Scientist: The target is the bacterial ribonuclease VapC: MIVLDTNVLSETMKPDPDDRAMIWFRAQSRDRLFTTAITKVEMLYGLRTMEHSERKEKKSAVINAILNVDFAGKVLSFDRDAARRYAEIFASRKEAGRPIEEFDAMIAAIAQSKGAILATRNVKDFVNCDIEVVNPWAVS

The starting design is a 72-residue minibinder: DLRREFRELLNDMFFFAKRALFRLDARLDELKKEGGKKAKEEYRIVKKEYDEVFKIFQKLVEIKRKLRELER

Predicted starting complex, target first:
């Protein structure tokens, strides 16, 4: 199980994505690729801030199809187990003088609760979160 | 197995269709900002391509949904 953070999933939506990230993404089995309700929040918020237009409607249709069809059954929730792990991650990082952003802590907690690998560009943001991390931009 | 191969092909078609839509959308945005007679003509051409790819994408979405329902 590999959990994609928002930046990794968003890279697949760019007109000119990074070649290394795309090679990594295409090399993964689709059955292993997951995302989170946190990433869904960020994408739906981005759509919500667009002005009403045909462009907004079509972009919304594409992004919702990615989340609801391509990732059907693979958008992980922030559940009771993730909430317990979030509290530990967030408190531990604060006590170490290295506070973690709330959304990042939620994604890390979800990944940890599933024993999943987290795919992210920002490996340093997830130090000491007791999760395995991979950077799709750094693979050769 | 033919079903597994079809599923993989469908996933690839879906991937490349959405990539094309994001690329064409960015191009339409550039042409709209550029303005002028030449840019407006190219905009019409690119918009036709976008609309055709979008129709294909919608069909792929429906097929993927139906396959998921059949596998329940």
């Amino acid at each position: 199980m590999i959990v994609l953070d928002t930046n990794v999933l968003s890279e697949t939506m760019k007109p000119d994505p990074d070649d290394r990230a795309m090679i990594w993404f295409r090399a993964q089995s689709r059955d292993r690729l997951f995302t989170t309700a946190i990433t869904k929040v960020e994408m739906l918020y981005g759509l919500r801030t667009m002005e009403h237009s045909e462009r907004k409607e079509k972009k919304s249709a594409v992004i919702n199809a990615i989340l609801n069809v391509d990732f059907a059954g693979k958008v992980l929730s922030f559940d009771r187990d993730a909430a317990r792990r979030y509290a530990e991650i967030f408190a531990s990082r604060k006590e170490a003088g290295r506070p973690i952003e709330e959304f990042d802590a939620m994604i890390a907690a979800i990944a940890q609760s599933k024993g999943a690998i987290l795919a992210t560009r920002n490996v340093k943001d997830f130090v000491n979160c007791d999760i395995e991390v991979v950077n799709p931009w750094a693979v050769s | 197995d033919l079903r597994r191969e079809f599923r993989e092909l469908l996933n690839d078609m879906f991937f490349f269709a959405k990539r094309a839509l994001f690329r064409l959308d960015a191009r339409l945005d550039e042409l709209k900002k550029e303005g002028g007679k030449k840019a407006k003509e190219e905009y019409r051409i690119v918009k036709k391509e976008y609309d055709e790819v979008f129709k294909i994408f919608q069909k792929l979405v429906e097929i993927k949904r139906k396959l998921r329902e059949l596998e329940r």

Where does it sit?

Colleague: Its two helices lie against the target's loop around P15, a nonpolar patch including V62, I66 and V69, and charged residues such as R26, R55 and D70. Every structure and binding outcome here is predicted, not measured.

Scientist: The first round pairs N11→Y with D12→Q. Binder N11 grazes target R30, and D12 forms a salt bridge with target R26. What happens?

Colleague: The pair is predicted to be neutral, so the starting design remains the current lead. Y11 rests against R30, Q12 hydrogen-bonds to R26, and binder E8 gains a salt bridge with R30. Gains and losses may cancel.

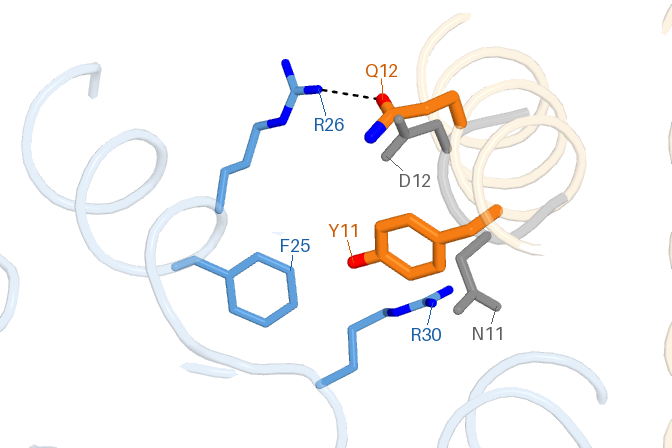
N11→Y and D12→Q near target F25, R26 and R30, with old side chains gray, new ones orange and target residues blue. Here and below, any dashes link polar atoms that lie close in one sampled model; the text follows the consensus of the predictions, so the two can differ.

Scientist: What about R3→L, where the arginine has no stable contact with the target?

Colleague: Predicted binding is essentially unchanged, and it isn't kept. Leucine makes no lasting contact either.

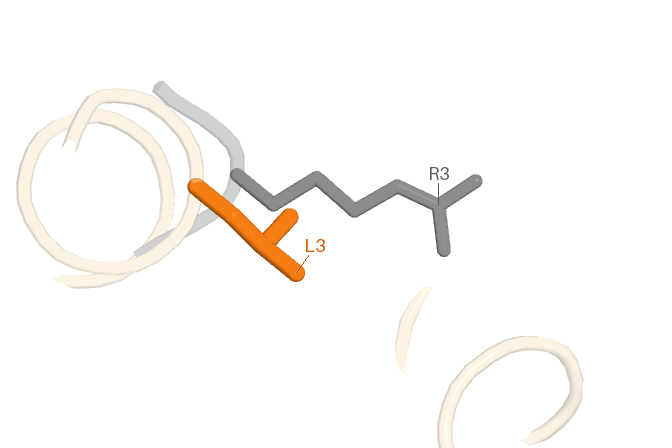
R3→L, with no target residue near enough to draw.

Scientist: Binder F14 lies against target A65 and D70. How does F14→K fare?

Colleague: It is predicted to impair binding severely and is dropped. Lysine forms a salt bridge with D70, but binder F22 loses target I66. A charge pair apparently cannot replace the ring's broad nonpolar surface.

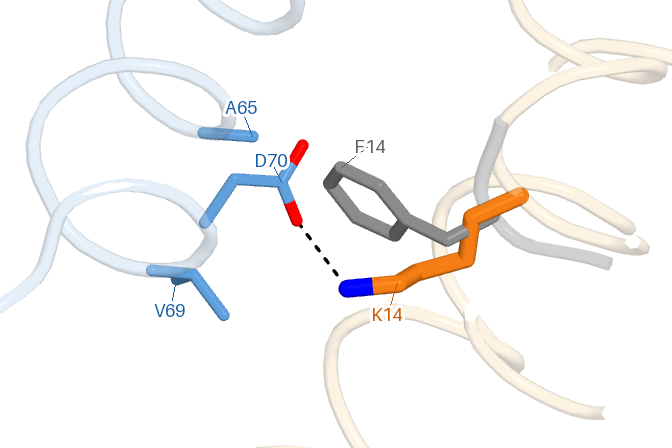
F14→K beside target A65, V69 and D70.

Scientist: And R19→Y? That arginine hydrogen-bonds to the backbone of target K14 and leans on P17.

Colleague: That is expected to hurt, so R19 stays. Tyrosine keeps the P17 contact but loses the hydrogen bonding, which probably anchors the binder to this loop.

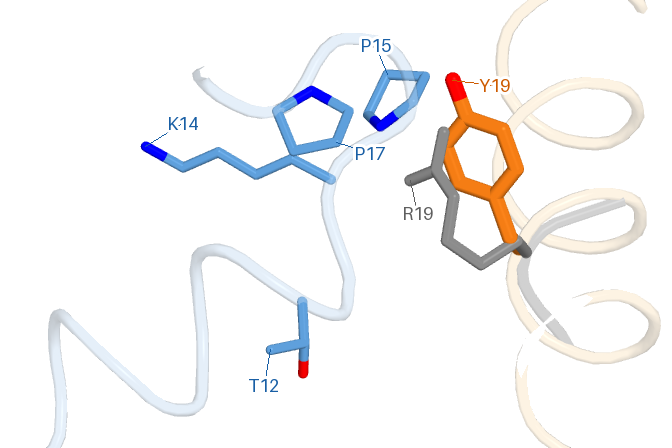
R19→Y by target T12, K14, P15 and P17.

Scientist: Next is D12→E, at the salt bridge with target R26.

Colleague: It is predicted to boost binding and becomes the current lead. The bridge persists, while binder N11 settles against target R30 and binder F57 reaches target A61. Glutamate's extra methylene may let the charges pair with the helices better seated.

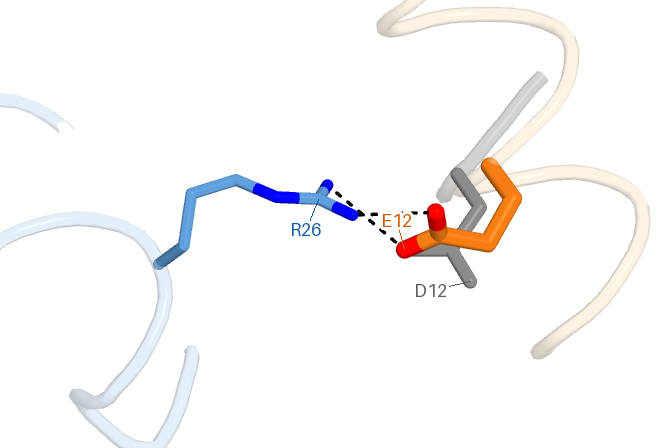
D12→E with target R26.

Scientist: Take K47→H with F57→M. Binder K47 pairs with target E54 but is near the like-charged K58, and F57 covers target A61, V62 and A65.

Colleague: Together they are predicted to be deleterious, and neither is kept. Histidine only brushes E54, and methionine retains just V62. Either loss could be responsible.

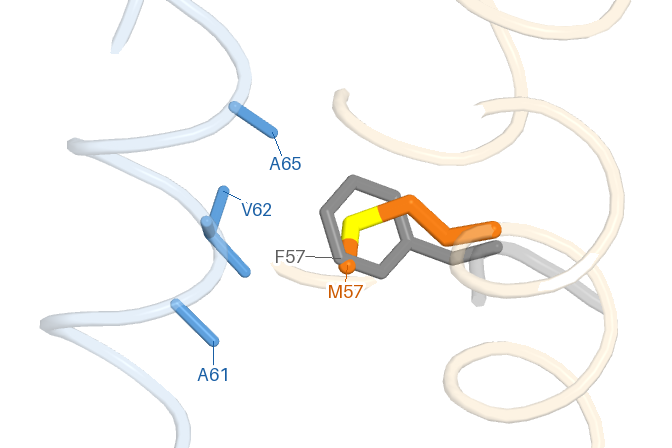
F57→M beside target A61, V62 and A65.

Scientist: What of R19→E with F57→L? In the current lead, R19 hydrogen-bonds to the backbone of target T12, K14 and P15, and F57 covers the same patch as before.

Colleague: Predicted binding diminishes sharply, so both are discarded. E19 hardly reaches target P17, L57 holds only V62, and binder K18 loses its bridge to target D70. Glutamate cannot donate hydrogen bonds to backbone carbonyls, which likely explains part of the drop.

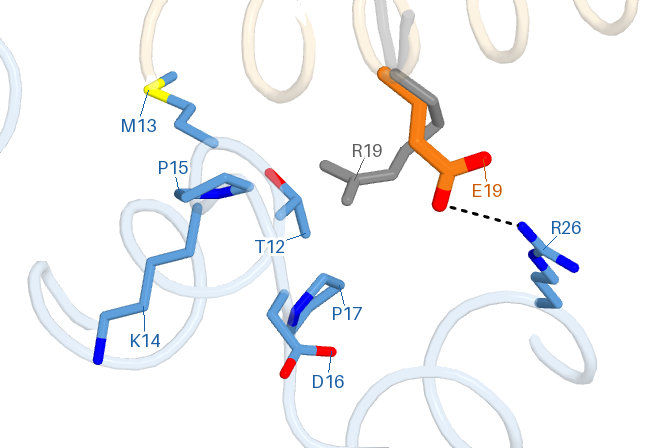
R19→E facing target T12 through P17, and R26.

Scientist: Then come N11→D and R65→E. Binder N11 rests on target R30, while R65 has no steady partner.

Colleague: This round is predicted to improve binding, giving a new current lead. D11 adds a salt bridge to R30, and E65 touches target V69. The added charge pairing is a plausible cause, though neither mutation is tested alone.

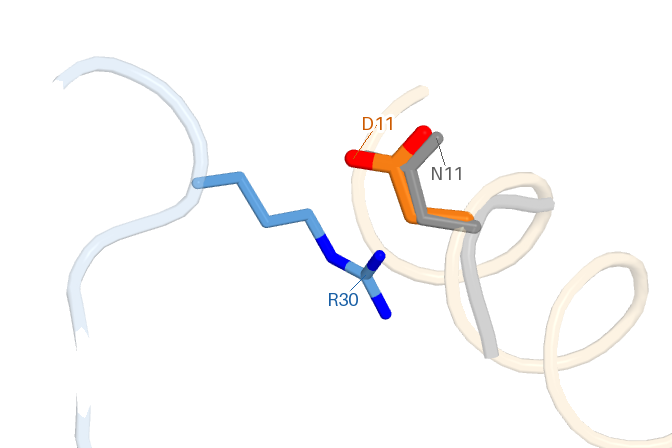
N11→D next to target R30.

Scientist: How about R19→Y with D29→Y? R19 holds the target's loop backbone, and D29 forms a salt bridge with target R55.

Colleague: The combination is expected to hurt and is set aside. The tyrosines lie against target P17 and R55, without the hydrogen bonds or the bridge. Since R19→Y is unfavorable alone, it may account for the decline.

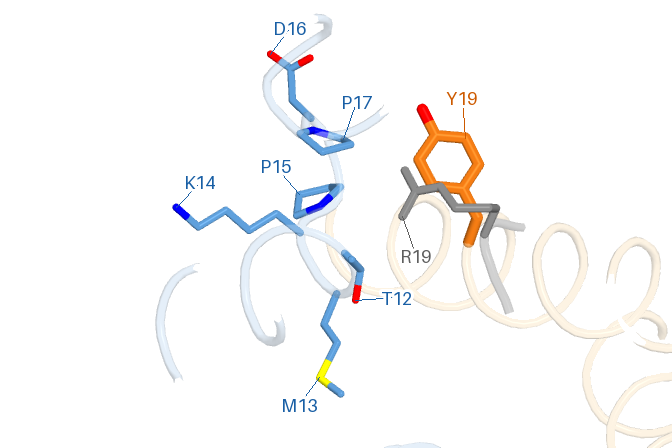
R19→Y along target T12 through P17.

Scientist: Now F54→L and V61→A. Binder F54 sits on target K58 and A61, and binder V61 skims target A65 and V69.

Colleague: They are predicted to diminish binding, so the current lead stands. L54 keeps only K58, binder F57 also loses target A61, and the new alanine just grazes V69. Smaller side chains probably leave this face underfilled.

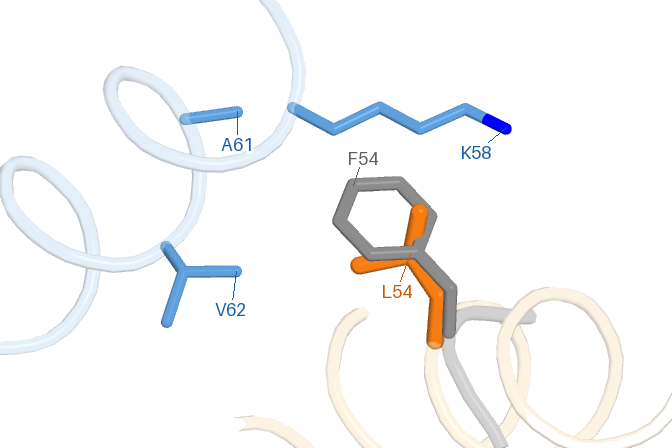
F54→L near target K58, A61 and V62.

Scientist: What do D29→I and R68→K do? D29 pairs with target R55, and R68 rests on target A72.

Colleague: Their predicted effect is neutral, and they aren't carried forward. Isoleucine still lies against R55, while lysine scarcely reaches A72. That suggests the D29 salt bridge is dispensable.

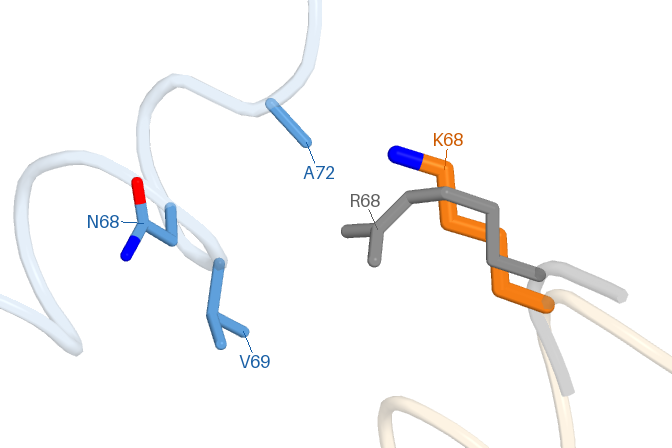
R68→K near target N68, V69 and A72.

Scientist: And K55→A, at a binder lysine with no consistent target contact?

Colleague: It is expected to make no real difference, so K55 stays. Alanine likewise remains clear of the target.

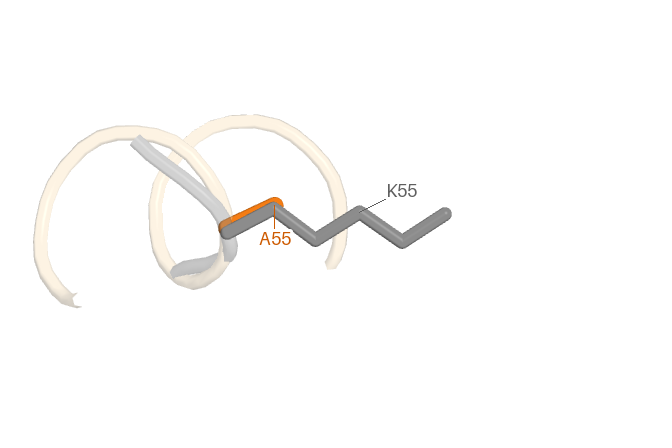
K55→A, with no target residue within drawing range.

Scientist: Consider F22→M with F57→L. Binder F22 contacts target M13, V62 and I66, and F57 spans target A61, V62 and A65.

Colleague: The pair is predicted to be strongly deleterious and is dropped. Binder M22 keeps only M13, L57 only V62, and binder D11 loses its bridge to target R30. The rings probably cover this nonpolar patch better, though their separate shares are unclear.

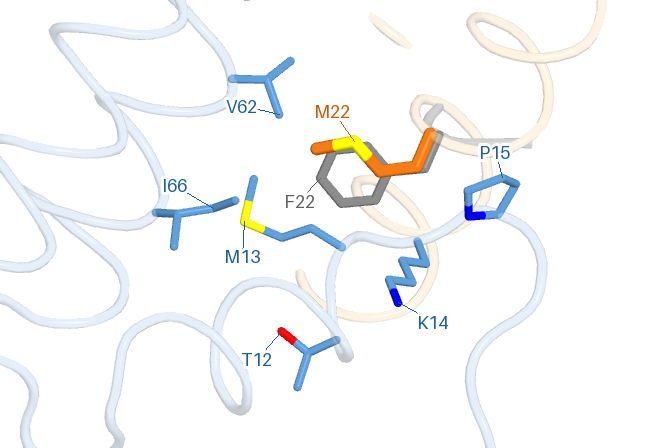
F22→M among target T12 through P15, V62 and I66.

Scientist: What about D11→W with K64→F? D11 has its salt bridge to target R30, and K64 lies against target V69.

Colleague: These are predicted to be beneficial, and both enter the current lead. W11 gives up the bridge but stretches across target R30, V69 and D70, while F64 sits on V69. Burying that valine with aromatic rings may outweigh the lost charge pair, but the credit cannot be split.

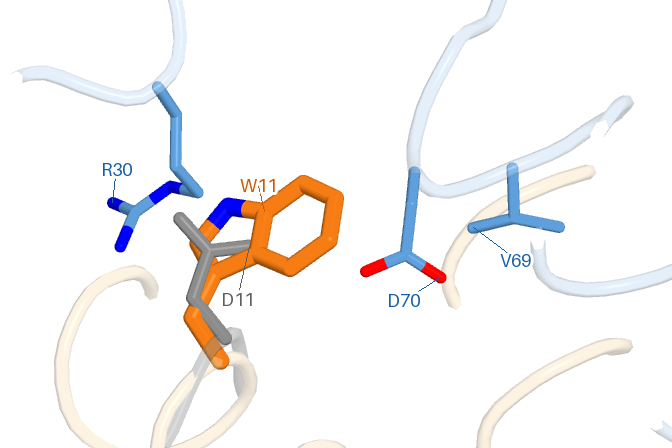
D11→W with target R30, V69 and D70.

Scientist: Binder Y50 leans on target K58. Does Y50→F matter?

Colleague: Binding is predicted to stay about level, and Y50 is retained. Phenylalanine makes the same contact, so the hydroxyl seems to add little.

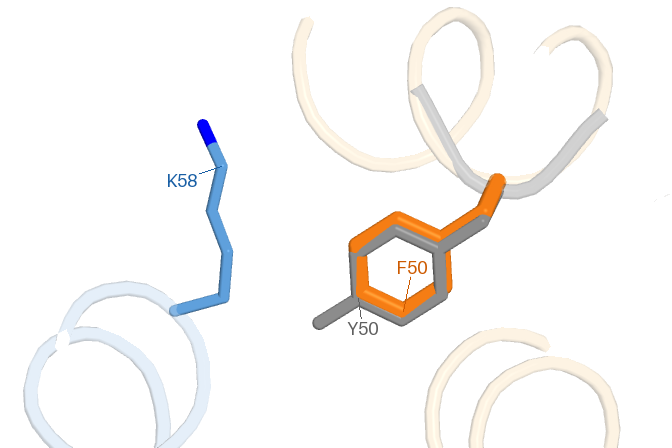
Y50→F against target K58.

Scientist: Next, E12→Q with F54→L. E12 pairs with target R26, and F54 covers target K58 and A61.

Colleague: They are expected to hurt badly, so neither stays. Q12 finds no stable partner, and target A61 loses both binder positions 54 and 57. The losses may compound, although glutamine at 12 is tolerated in the first round, where it still reaches R26.

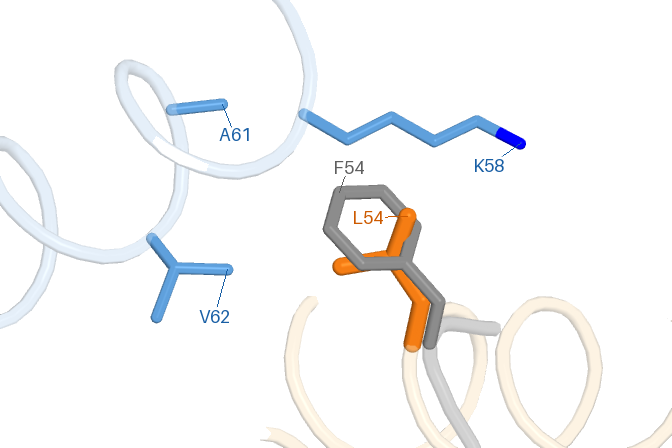
F54→L alongside target K58, A61 and V62.

Scientist: And R19→K with F54→V? R19 hydrogen-bonds to the target's loop backbone, and F54 rests on target K58 and A61.

Colleague: This is predicted to impair binding greatly and is rejected. The binder gets no reliable placement, so there are no contacts to interpret. Lysine may be a poor substitute for arginine's branched donor group, and valine may be too small.

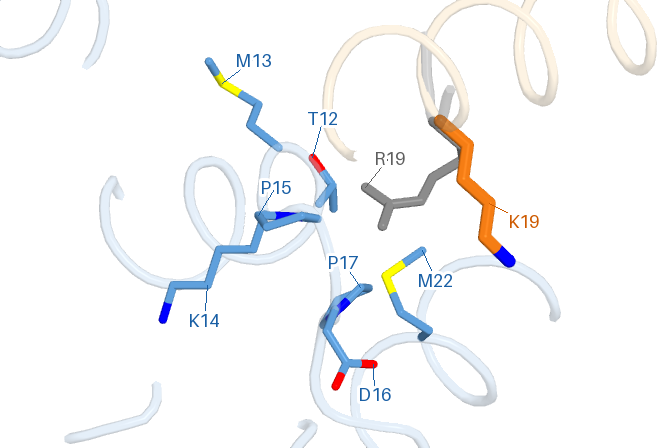
R19→K with target T12 through P17, and M22.

Scientist: Which design comes out best overall?

Colleague: The one carrying N11→W, D12→E, K64→F and R65→E. It is predicted to bind far better than the start, with a confidently modelled interface. Its sequence is: DLRREFRELLWEMFFFAKRALFRLDARLDELKKEGGKKAKEEYRIVKKEYDEVFKIFQKLVEIFEKLRELER

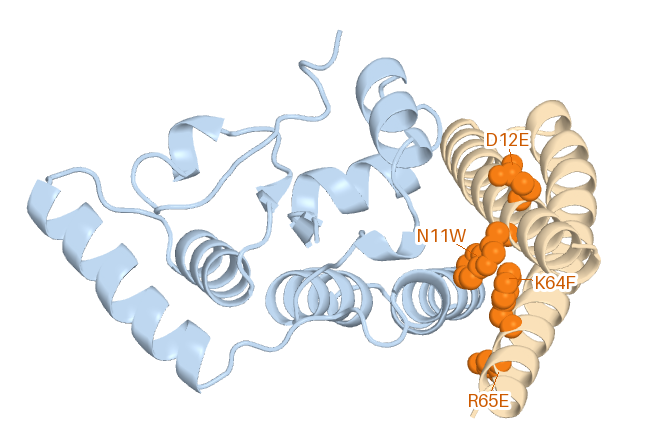
The final complex, with the target pale blue, the binder pale orange and side chains that differ from the start as orange spheres.

Scientist: So what does this target want from a binder?

Colleague: The predictions favor broad aromatic coverage: binder F22, F54 and F57 over the target's surface around M13, A61, V62 and A65, and W11, F14 and F64 around target V69. Of these, only position 14 is changed alone, so the others rest on paired mutations. They also favor arginine at binder 19, hydrogen-bonding to the target's loop backbone, and glutamate at 12, facing target R26.

Binder positions 3 and 55 look tolerant, as do 29 and 68, and either tyrosine or phenylalanine suits 50. The predictions argue against replacing R19, shrinking the central rings, or trading F14 for a lysine, even when that gains a salt bridge.